# Nanobody design against a Streptomyces carrier domain-containing protein

The target is a carrier domain-containing protein from Streptomyces.

Target sequence: MNETEAAIRSIVVNDLFCEIPESEIGVDDGLRDVLALDSLGFLELRVACEQKFGVEISEADFTPEHFASIRSVAELIHRLRRSRLETA

Starting nanobody, numbered sequentially along the chain: DVQLVESGGGLVQPGGSLRLSCAASGFTLSTYIMSWFRQAPGKEREFIGAIVWRRDKTYYAVSEKGRFTISRDNSKNTLYLQMNSLRPEDTAVYYCAALPYSRDDDDPFMWRYWGQGTLVTVSS

Modelled complex:
């Protein structure tokens, strides 16, 4: 688990109030079907990630595929951070 | 029946301010997330920010530079967008939208209800 994935897991547990113990959360667990995020949870995750990692998540980036798991969100964030640094 | 009606759009000069309203009817806002979006001609719809009504907590897109403020009035079931220091690139149709709290609902990545929009034009 890399630092980005660990930070996202912490957001899910501490800010989104996931009931699954943090130590039992895998990075490939489904955010919707295993970690039980609802519509509010996905909105909060989107915004928390933008703030935490300094990225812009466009409407085109906010998709079920990108937000399927902690790993997929982390991969999106890495791509967005690289894009932002290259254009800043 | 959920109904959202935006108002307050119009022509404003650069540097000016404008407050948009979104009147909601047909539901109790405490079960919804309310948001503002905008769409400029030829561009994709852009998220501005949201308010979680029950928590009275606001969220803003990182792209906002602190010029816009979302607020609400519970007694009027109304959402507001205060826009300051307006620039020509803020010209767009502004929409409010609502998303219910539910894991059994529609796609959580698509807002369920939309207003018809109000046009804001920032021009000399």
């Amino acid at each position: 688990m890399n630092e980005t994935e660990a930070a996202i897991r912490s957001i899910v547990v501490n800010d989104l109030f996931c009931e699954i113990p943090e130590s039992e959360i895998g990075v490939d667990d489904g955010l919707r079907d295993v970690l039980a995020l609802d519509s509010l949870g996905f909105l909060e995750l989107r915004v928390a990630c933008e703030q935490k990692f300094g990225v812009e998540i466009s409407e085109a980036d906010f998709t079920p595929e990108h937000f399927a798991s902690i790993r997929s969100v982390a991969e999106l964030i890495h791509r967005l951070r690289r894009s932002r640094l290259e254009t800043a | 029946d959920v109904q959202l009606v935006e108002s307050g759009g119009g022509l404003v000069q650069p540097g000016g301010s404008l407050r948009l309203s979104c009147a909601a009817s047909g539901f109790t806002l405490s079960t919804y997330i309310m948001s503002w979006f905008r769409q400029a001609p030829g561009k994709e719809r852009e998220f501005i920010g949201a308010i979680v009504w029950r928590r009275d907590k606001t969220y803003y897109a990182v792209s906002e530079k602190g010029r816009f403020t979302i607020s609400r009035d519970n007694s009027k079931n109304t959402l507001y967008l205060q826009m300051n220091s307006l620039r020509p690139e803020d010209t767009a149709v502004y929409y409010c939208a609502a998303l219910p709290y539910s894991r059994d609902d529609d796609d959580p990545f698509m807002w369920r209800y939309w207003g018809q929009g109000t046009l804001v034009t920032v021009s000399s």

All structures and changes in binding described here come from computation, not experiment.

## CDR3 near the target's Ser39 and Leu40

The binder's Pro108, in CDR3, rests against the target's Ser39 and Phe42. How would P108R change the interaction?

Prediction: It likely wouldn't change it, so the starting design remains the parent. Arginine keeps both contacts, and the binder's Pro100 and Ser102 gain backbone hydrogen bonds to Ser39. It also lies against the target's Arg32, where repulsion between like charges may cancel any gain.

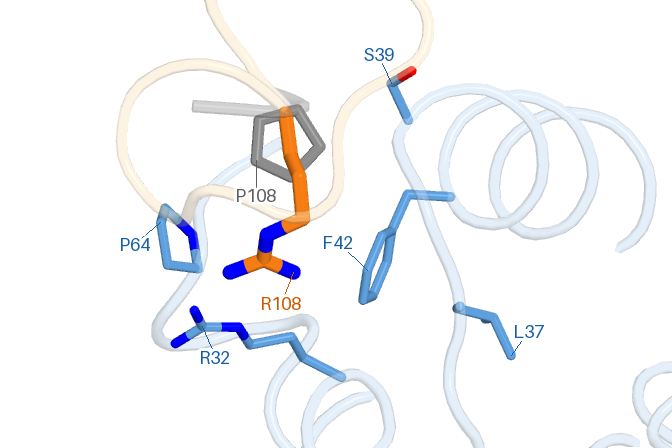
P108R, with the old side chain in gray, the new one in orange, and the target's Arg32, Leu37, Ser39, Phe42 and Pro64 in blue. Throughout, dashed lines are the polar contacts of just the one model drawn; the text goes by what most predictions agree on, which may be fewer bonds.

Tyr101 in CDR3 leans on the target's Leu40. Would you expect Y101A to loosen the binder's hold?

Prediction: No, the hold is about the same, and the parent stays. Alanine loses Leu40 and only grazes the target's Asp38, suggesting that the tyrosine ring contributes little.

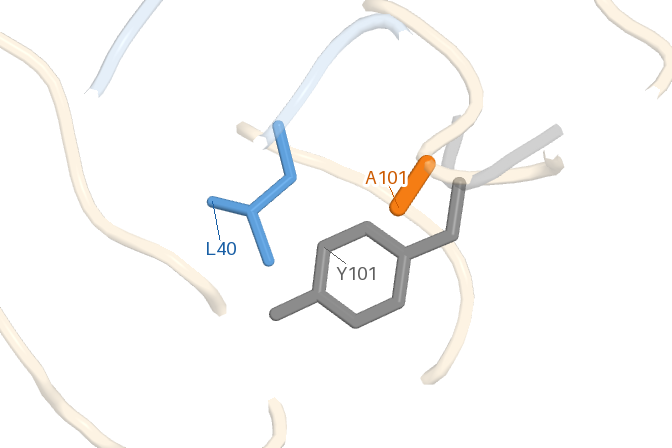
Y101A beside the target's Leu40.

## The three CDRs along the target's Ser39 to Val47 stretch

Tyr59 in CDR2 hydrogen-bonds to the target's Glu44 and lies against both it and Val47. How does Y59K compare with the parent?

Prediction: It probably underperforms the parent. No reliable bound arrangement emerges. Lysine could in principle pair with glutamate, but it seems a poor substitute for a ring that offers both packing and a hydrogen bond.

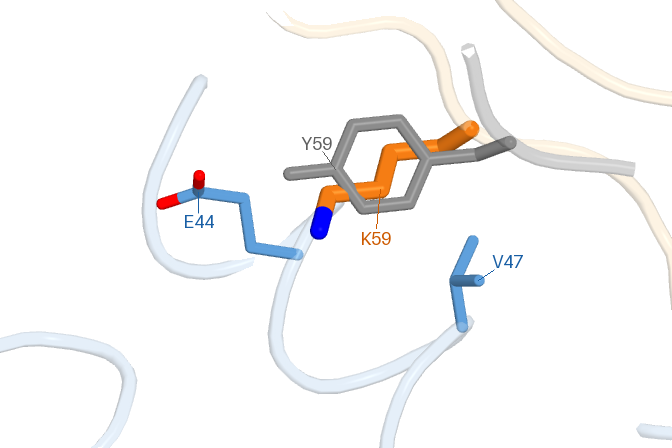
Y59K with the target's Glu44 and Val47.

Ile33 in CDR1 nestles against the target's Ser39, Leu40 and Leu43. Does I33N improve binding?

Prediction: No, it makes binding much worse, and the binder cannot be placed with confidence. A polar amide is probably ill suited to covering two nonpolar leucines.

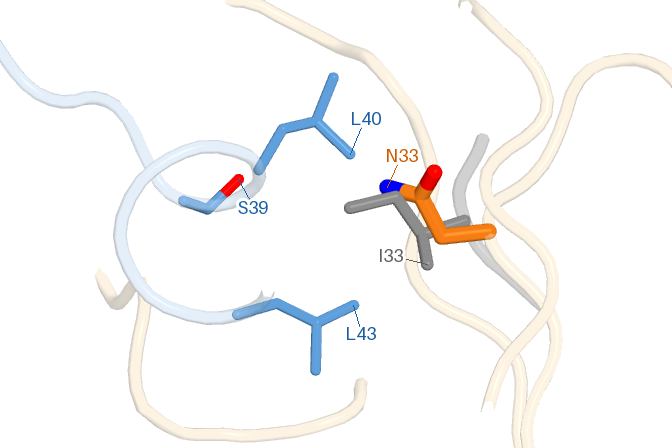
I33N with the target's Ser39, Leu40 and Leu43.

If the binder carried Y101F, removing the hydroxyl from the CDR3 ring that touches the target's Leu40, would binding get stronger?

Prediction: No, it would stay about the same, and tyrosine is retained. Phenylalanine still meets Leu40, so the hydroxyl appears dispensable.

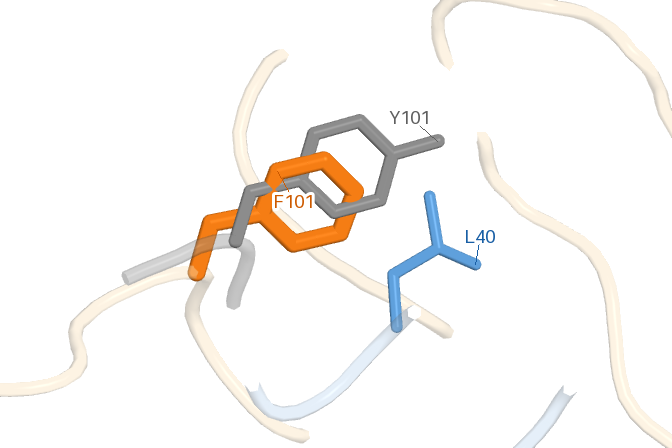
Y101F next to the target's Leu40.

Val52 in CDR2 also touches the target's Leu40. How would V52K change the interaction?

Prediction: It would weaken it. The modelled complex is too uncertain to show new contacts, but a long, charged side chain probably fits badly where compact valine meets leucine.

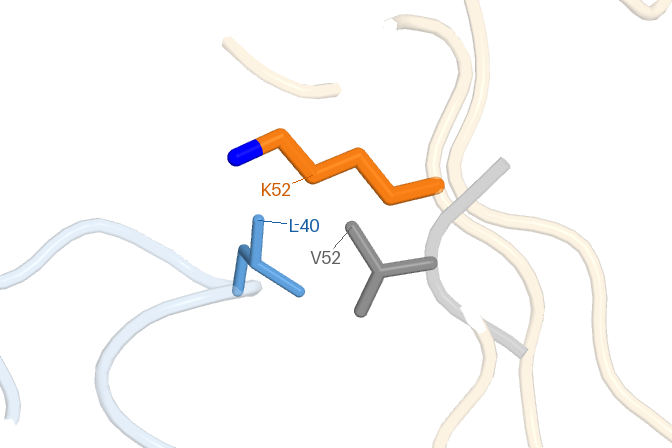
V52K and the target's Leu40.

Leu99 in CDR3 sits against the target's Ser39. Would you expect L99K to loosen the binder's hold?

Prediction: No, it tightens it greatly, and this design becomes the parent. Lysine touches the same Ser39, so the contacts do not explain the gain. A positive charge here may complement the generally acidic target, although no salt bridge appears.

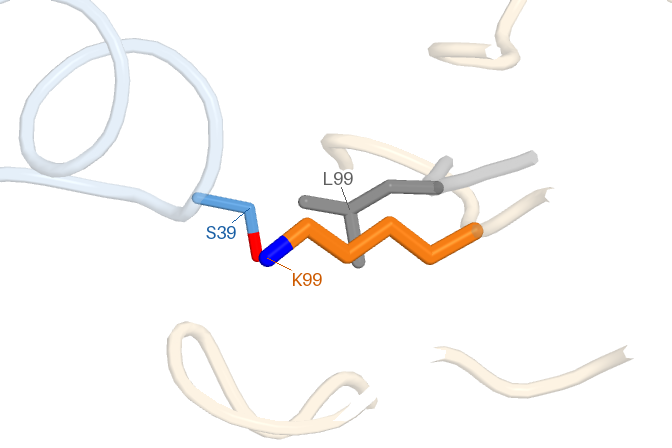
L99K beside the target's Ser39.

## CDR3 around the target's Phe42

Phe109 in CDR3 fits among the target's Phe42, Phe62, Thr63, Pro64 and Phe67. How does F109L fare against the parent, which now carries L99K?

Prediction: It probably falls short of the parent. Leucine loses Phe67 but keeps the other partners, while the binder's Pro108 gains a backbone hydrogen bond to the target's Ser39. The larger aromatic ring likely fills this phenylalanine-rich patch better.

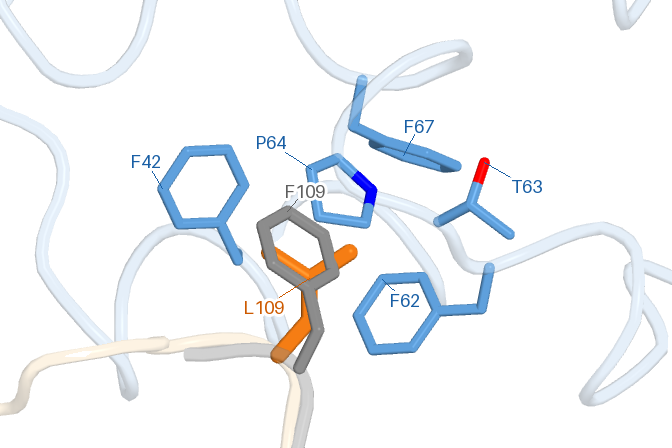
F109L among the target's Phe42, Phe62, Thr63, Pro64 and Phe67.

In this parent, the binder's Pro108 contacts the target's Arg32, Ser39 and Phe42. Does P108L improve binding?

Prediction: Yes, and the parent becomes L99K+P108L. Leucine keeps those partners and adds the target's Asp38, plausibly covering more surface without the repulsion arginine brings. Other shifts may matter too. The binder's Arg55 gains contact with the target's Leu40 and a salt bridge to Glu44. Meanwhile the binder's Ile33 and Tyr59 leave the target's Leu43, and the binder's Asp106 loses a backbone hydrogen bond to Arg32.

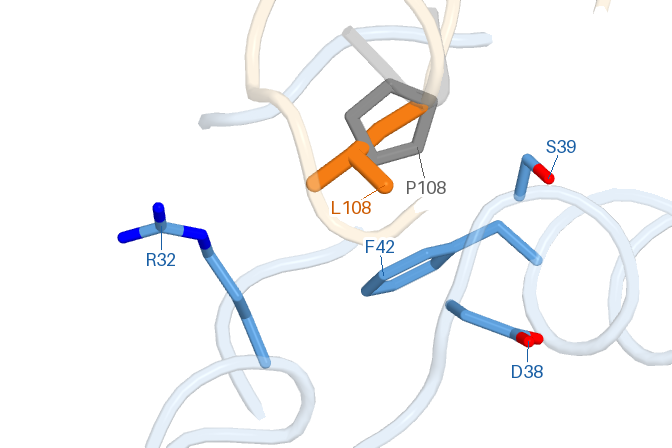
P108L with the target's Arg32, Asp38, Ser39 and Phe42.

## Around the target's Asp38, Ser39 and Leu43

Ser102 in CDR3 uses its backbone to hydrogen-bond with the target's Ser39. If the binder carried S102H, would binding get stronger?

Prediction: No, it would weaken instead. The hydrogen bonds disappear, and histidine merely brushes the target's Asp38 and Ser39. The binder's Ile33 shifts from Ser39 to the target's Leu43, and the binder's Arg55 loses packing. A bulkier side chain probably displaces the loop's backbone.

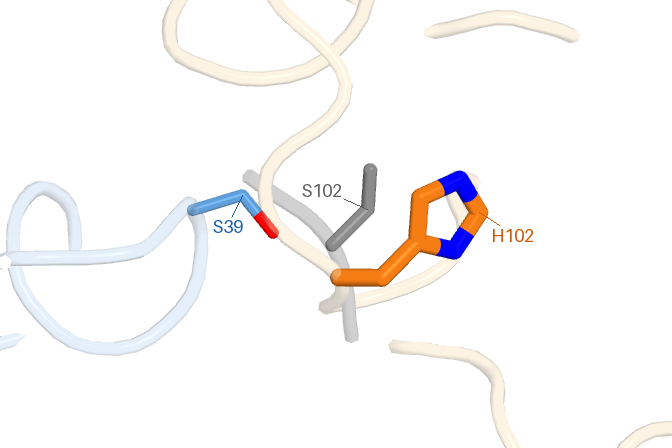
S102H near the target's Ser39.

The parent's Ile33, in CDR1, touches the target's Ser39 and Leu40. How would I33Q change the interaction?

Prediction: It would weaken it. Glutamine keeps Leu40 and hydrogen-bonds to Ser39, and the binder's Trp111 reaches the target's Leu43. As with asparagine, the likely cost is burying a polar amide beside leucines, which the new bond does not seem to repay.

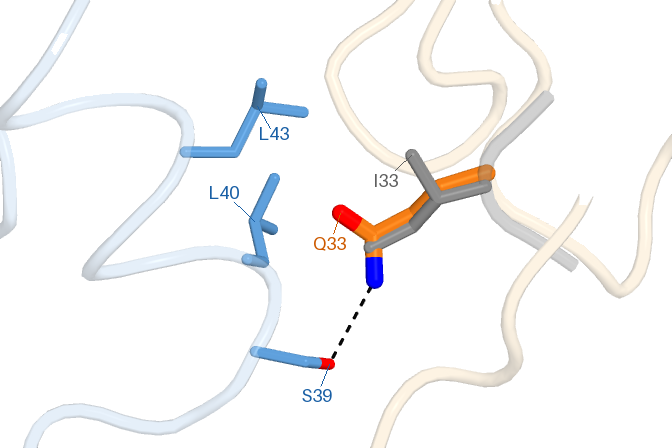
I33Q with the target's Ser39, Leu40 and Leu43.

Arg103 in CDR3 lies along the target's Ala36 and Asp38. Would you expect R103H to loosen the hold?

Prediction: No, the hold is essentially unchanged, and arginine stays. Histidine still touches Asp38 and hydrogen-bonds to the backbone of Ala36, apparently an even trade.

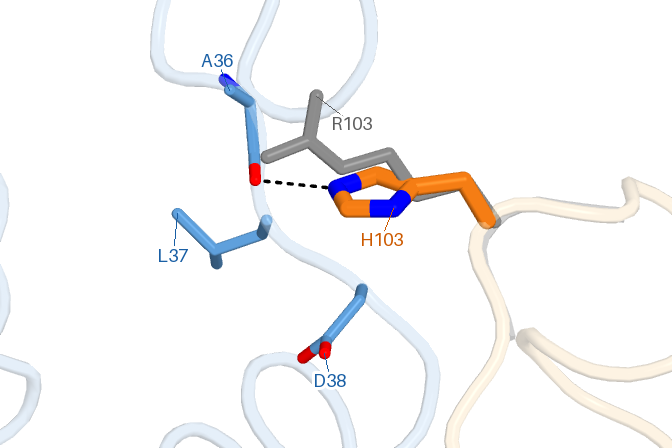
R103H with the target's Ala36, Leu37 and Asp38.

Ala50 in CDR2 makes only glancing contact with the target's Leu43. How does A50R compare with the parent?

Prediction: It probably underperforms by a wide margin, with no dependable placement on the target. Alanine may occupy a tight, nonpolar space that cannot take a large, charged side chain.

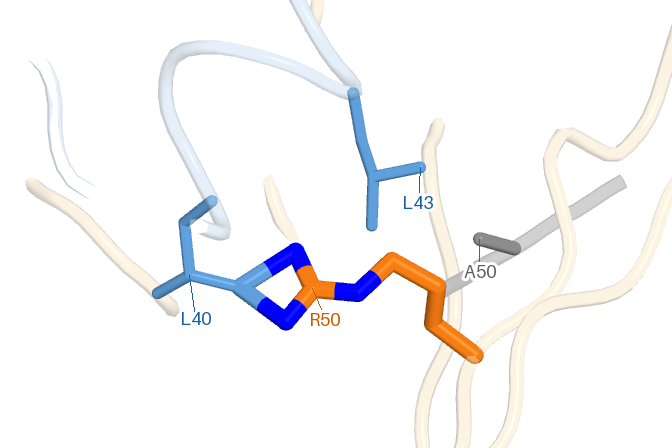
A50R with the target's Leu40 and Leu43.

## Along the CDR3 loop

The binder's Met110 has no consistent contact with the target. Does M110K improve binding?

Prediction: No, it is roughly neutral and is not kept. Lysine finds no lasting partner either, which suggests that extra positive charge alone is not enough on this acidic target.

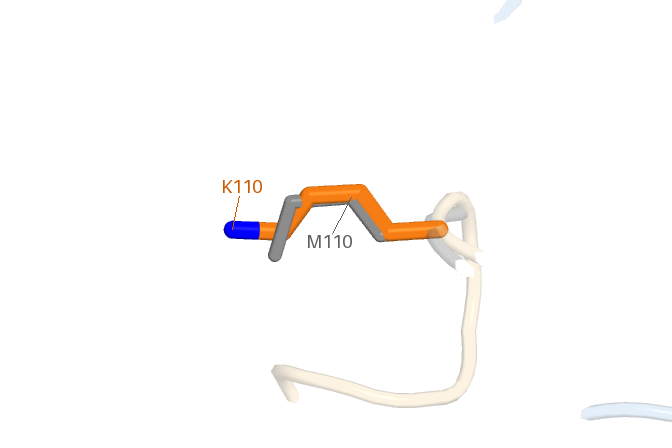
M110K, with no target residue near enough to be drawn.

If the binder carried S102F, replacing the serine whose backbone bonds to the target's Ser39, would binding get stronger?

Prediction: No, it would weaken. Phenylalanine makes no stable contact, and the backbone bonds are gone. The binder's Arg55 loses the target's Leu40 and Glu44, salt bridge included, though the binder's Tyr59 picks up Leu40. As with histidine, a ring seems to keep this backbone from seating.

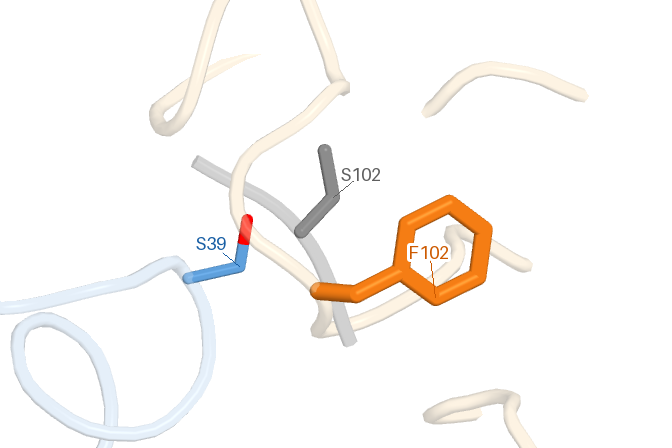
S102F near the target's Ser39.

The parent's Tyr101 still rests on the target's Leu40. How would Y101I change the interaction?

Prediction: It would strengthen it, and the edit is kept. Isoleucine also touches Leu40. The binder's Ile33 trades the target's Ser39 for Leu43, and the binder's Arg55 loses packing against the target's Leu40 and Glu44. These contacts do not clearly explain the gain. Since alanine and phenylalanine are neutral in the starting design, a branched aliphatic shape may fit better here, at least in this parent.

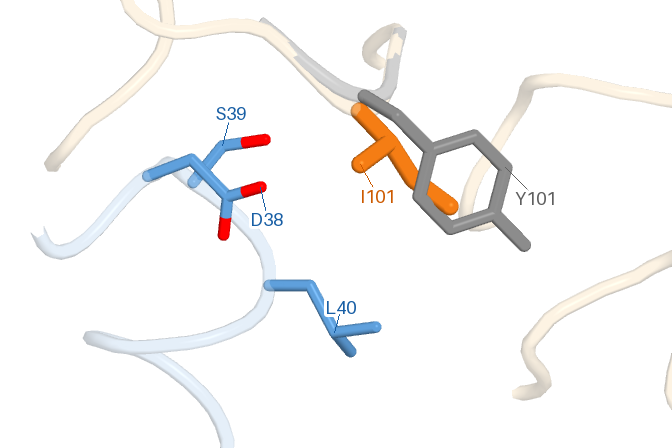
Y101I with the target's Asp38, Ser39 and Leu40.

## The whole interface

The best design is L99K+Y101I+P108L. It is predicted to bind far better than the starting nanobody, and its interface is modelled with confidence.

Final sequence: DVQLVESGGGLVQPGGSLRLSCAASGFTLSTYIMSWFRQAPGKEREFIGAIVWRRDKTYYAVSEKGRFTISRDNSKNTLYLQMNSLRPEDTAVYYCAAKPISRDDDDLFMWRYWGQGTLVTVSS

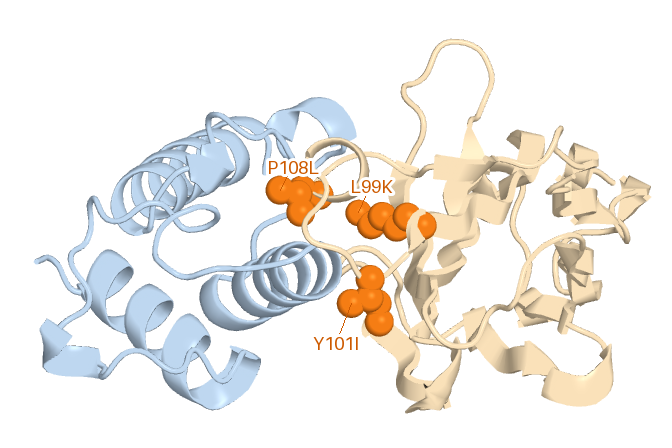
The final complex, with the target in pale blue, the binder in pale orange and the side chains that differ from the start as orange spheres.

What does this target want from a binder?

The predictions favor nonpolar cover for two patches. The target's Leu40 and Leu43 suit the binder's small or branched Ile33, Ala50, Val52 and Ile101, with framework Phe47 alongside. The patch around the target's Phe42, Phe62 and Phe67 suits the binder's aromatic Phe109, with Leu108 at its edge.

They also favor a few well-placed polar residues on the binder. Tyr59 offers a ring and a hydrogen bond to the target's Glu44, and small Ser102 bonds through its backbone to the target's Ser39. The binder's Lys99, beside that same target serine, gives the largest predicted gain, for reasons that remain uncertain.

The predictions argue against polar amides at binder position 33, long positive side chains at 50, 52 or 59, bulky rings at 102, and trading the ring at 109 for leucine. Positions 103 and 110 tolerate the edits tried but gain nothing from them.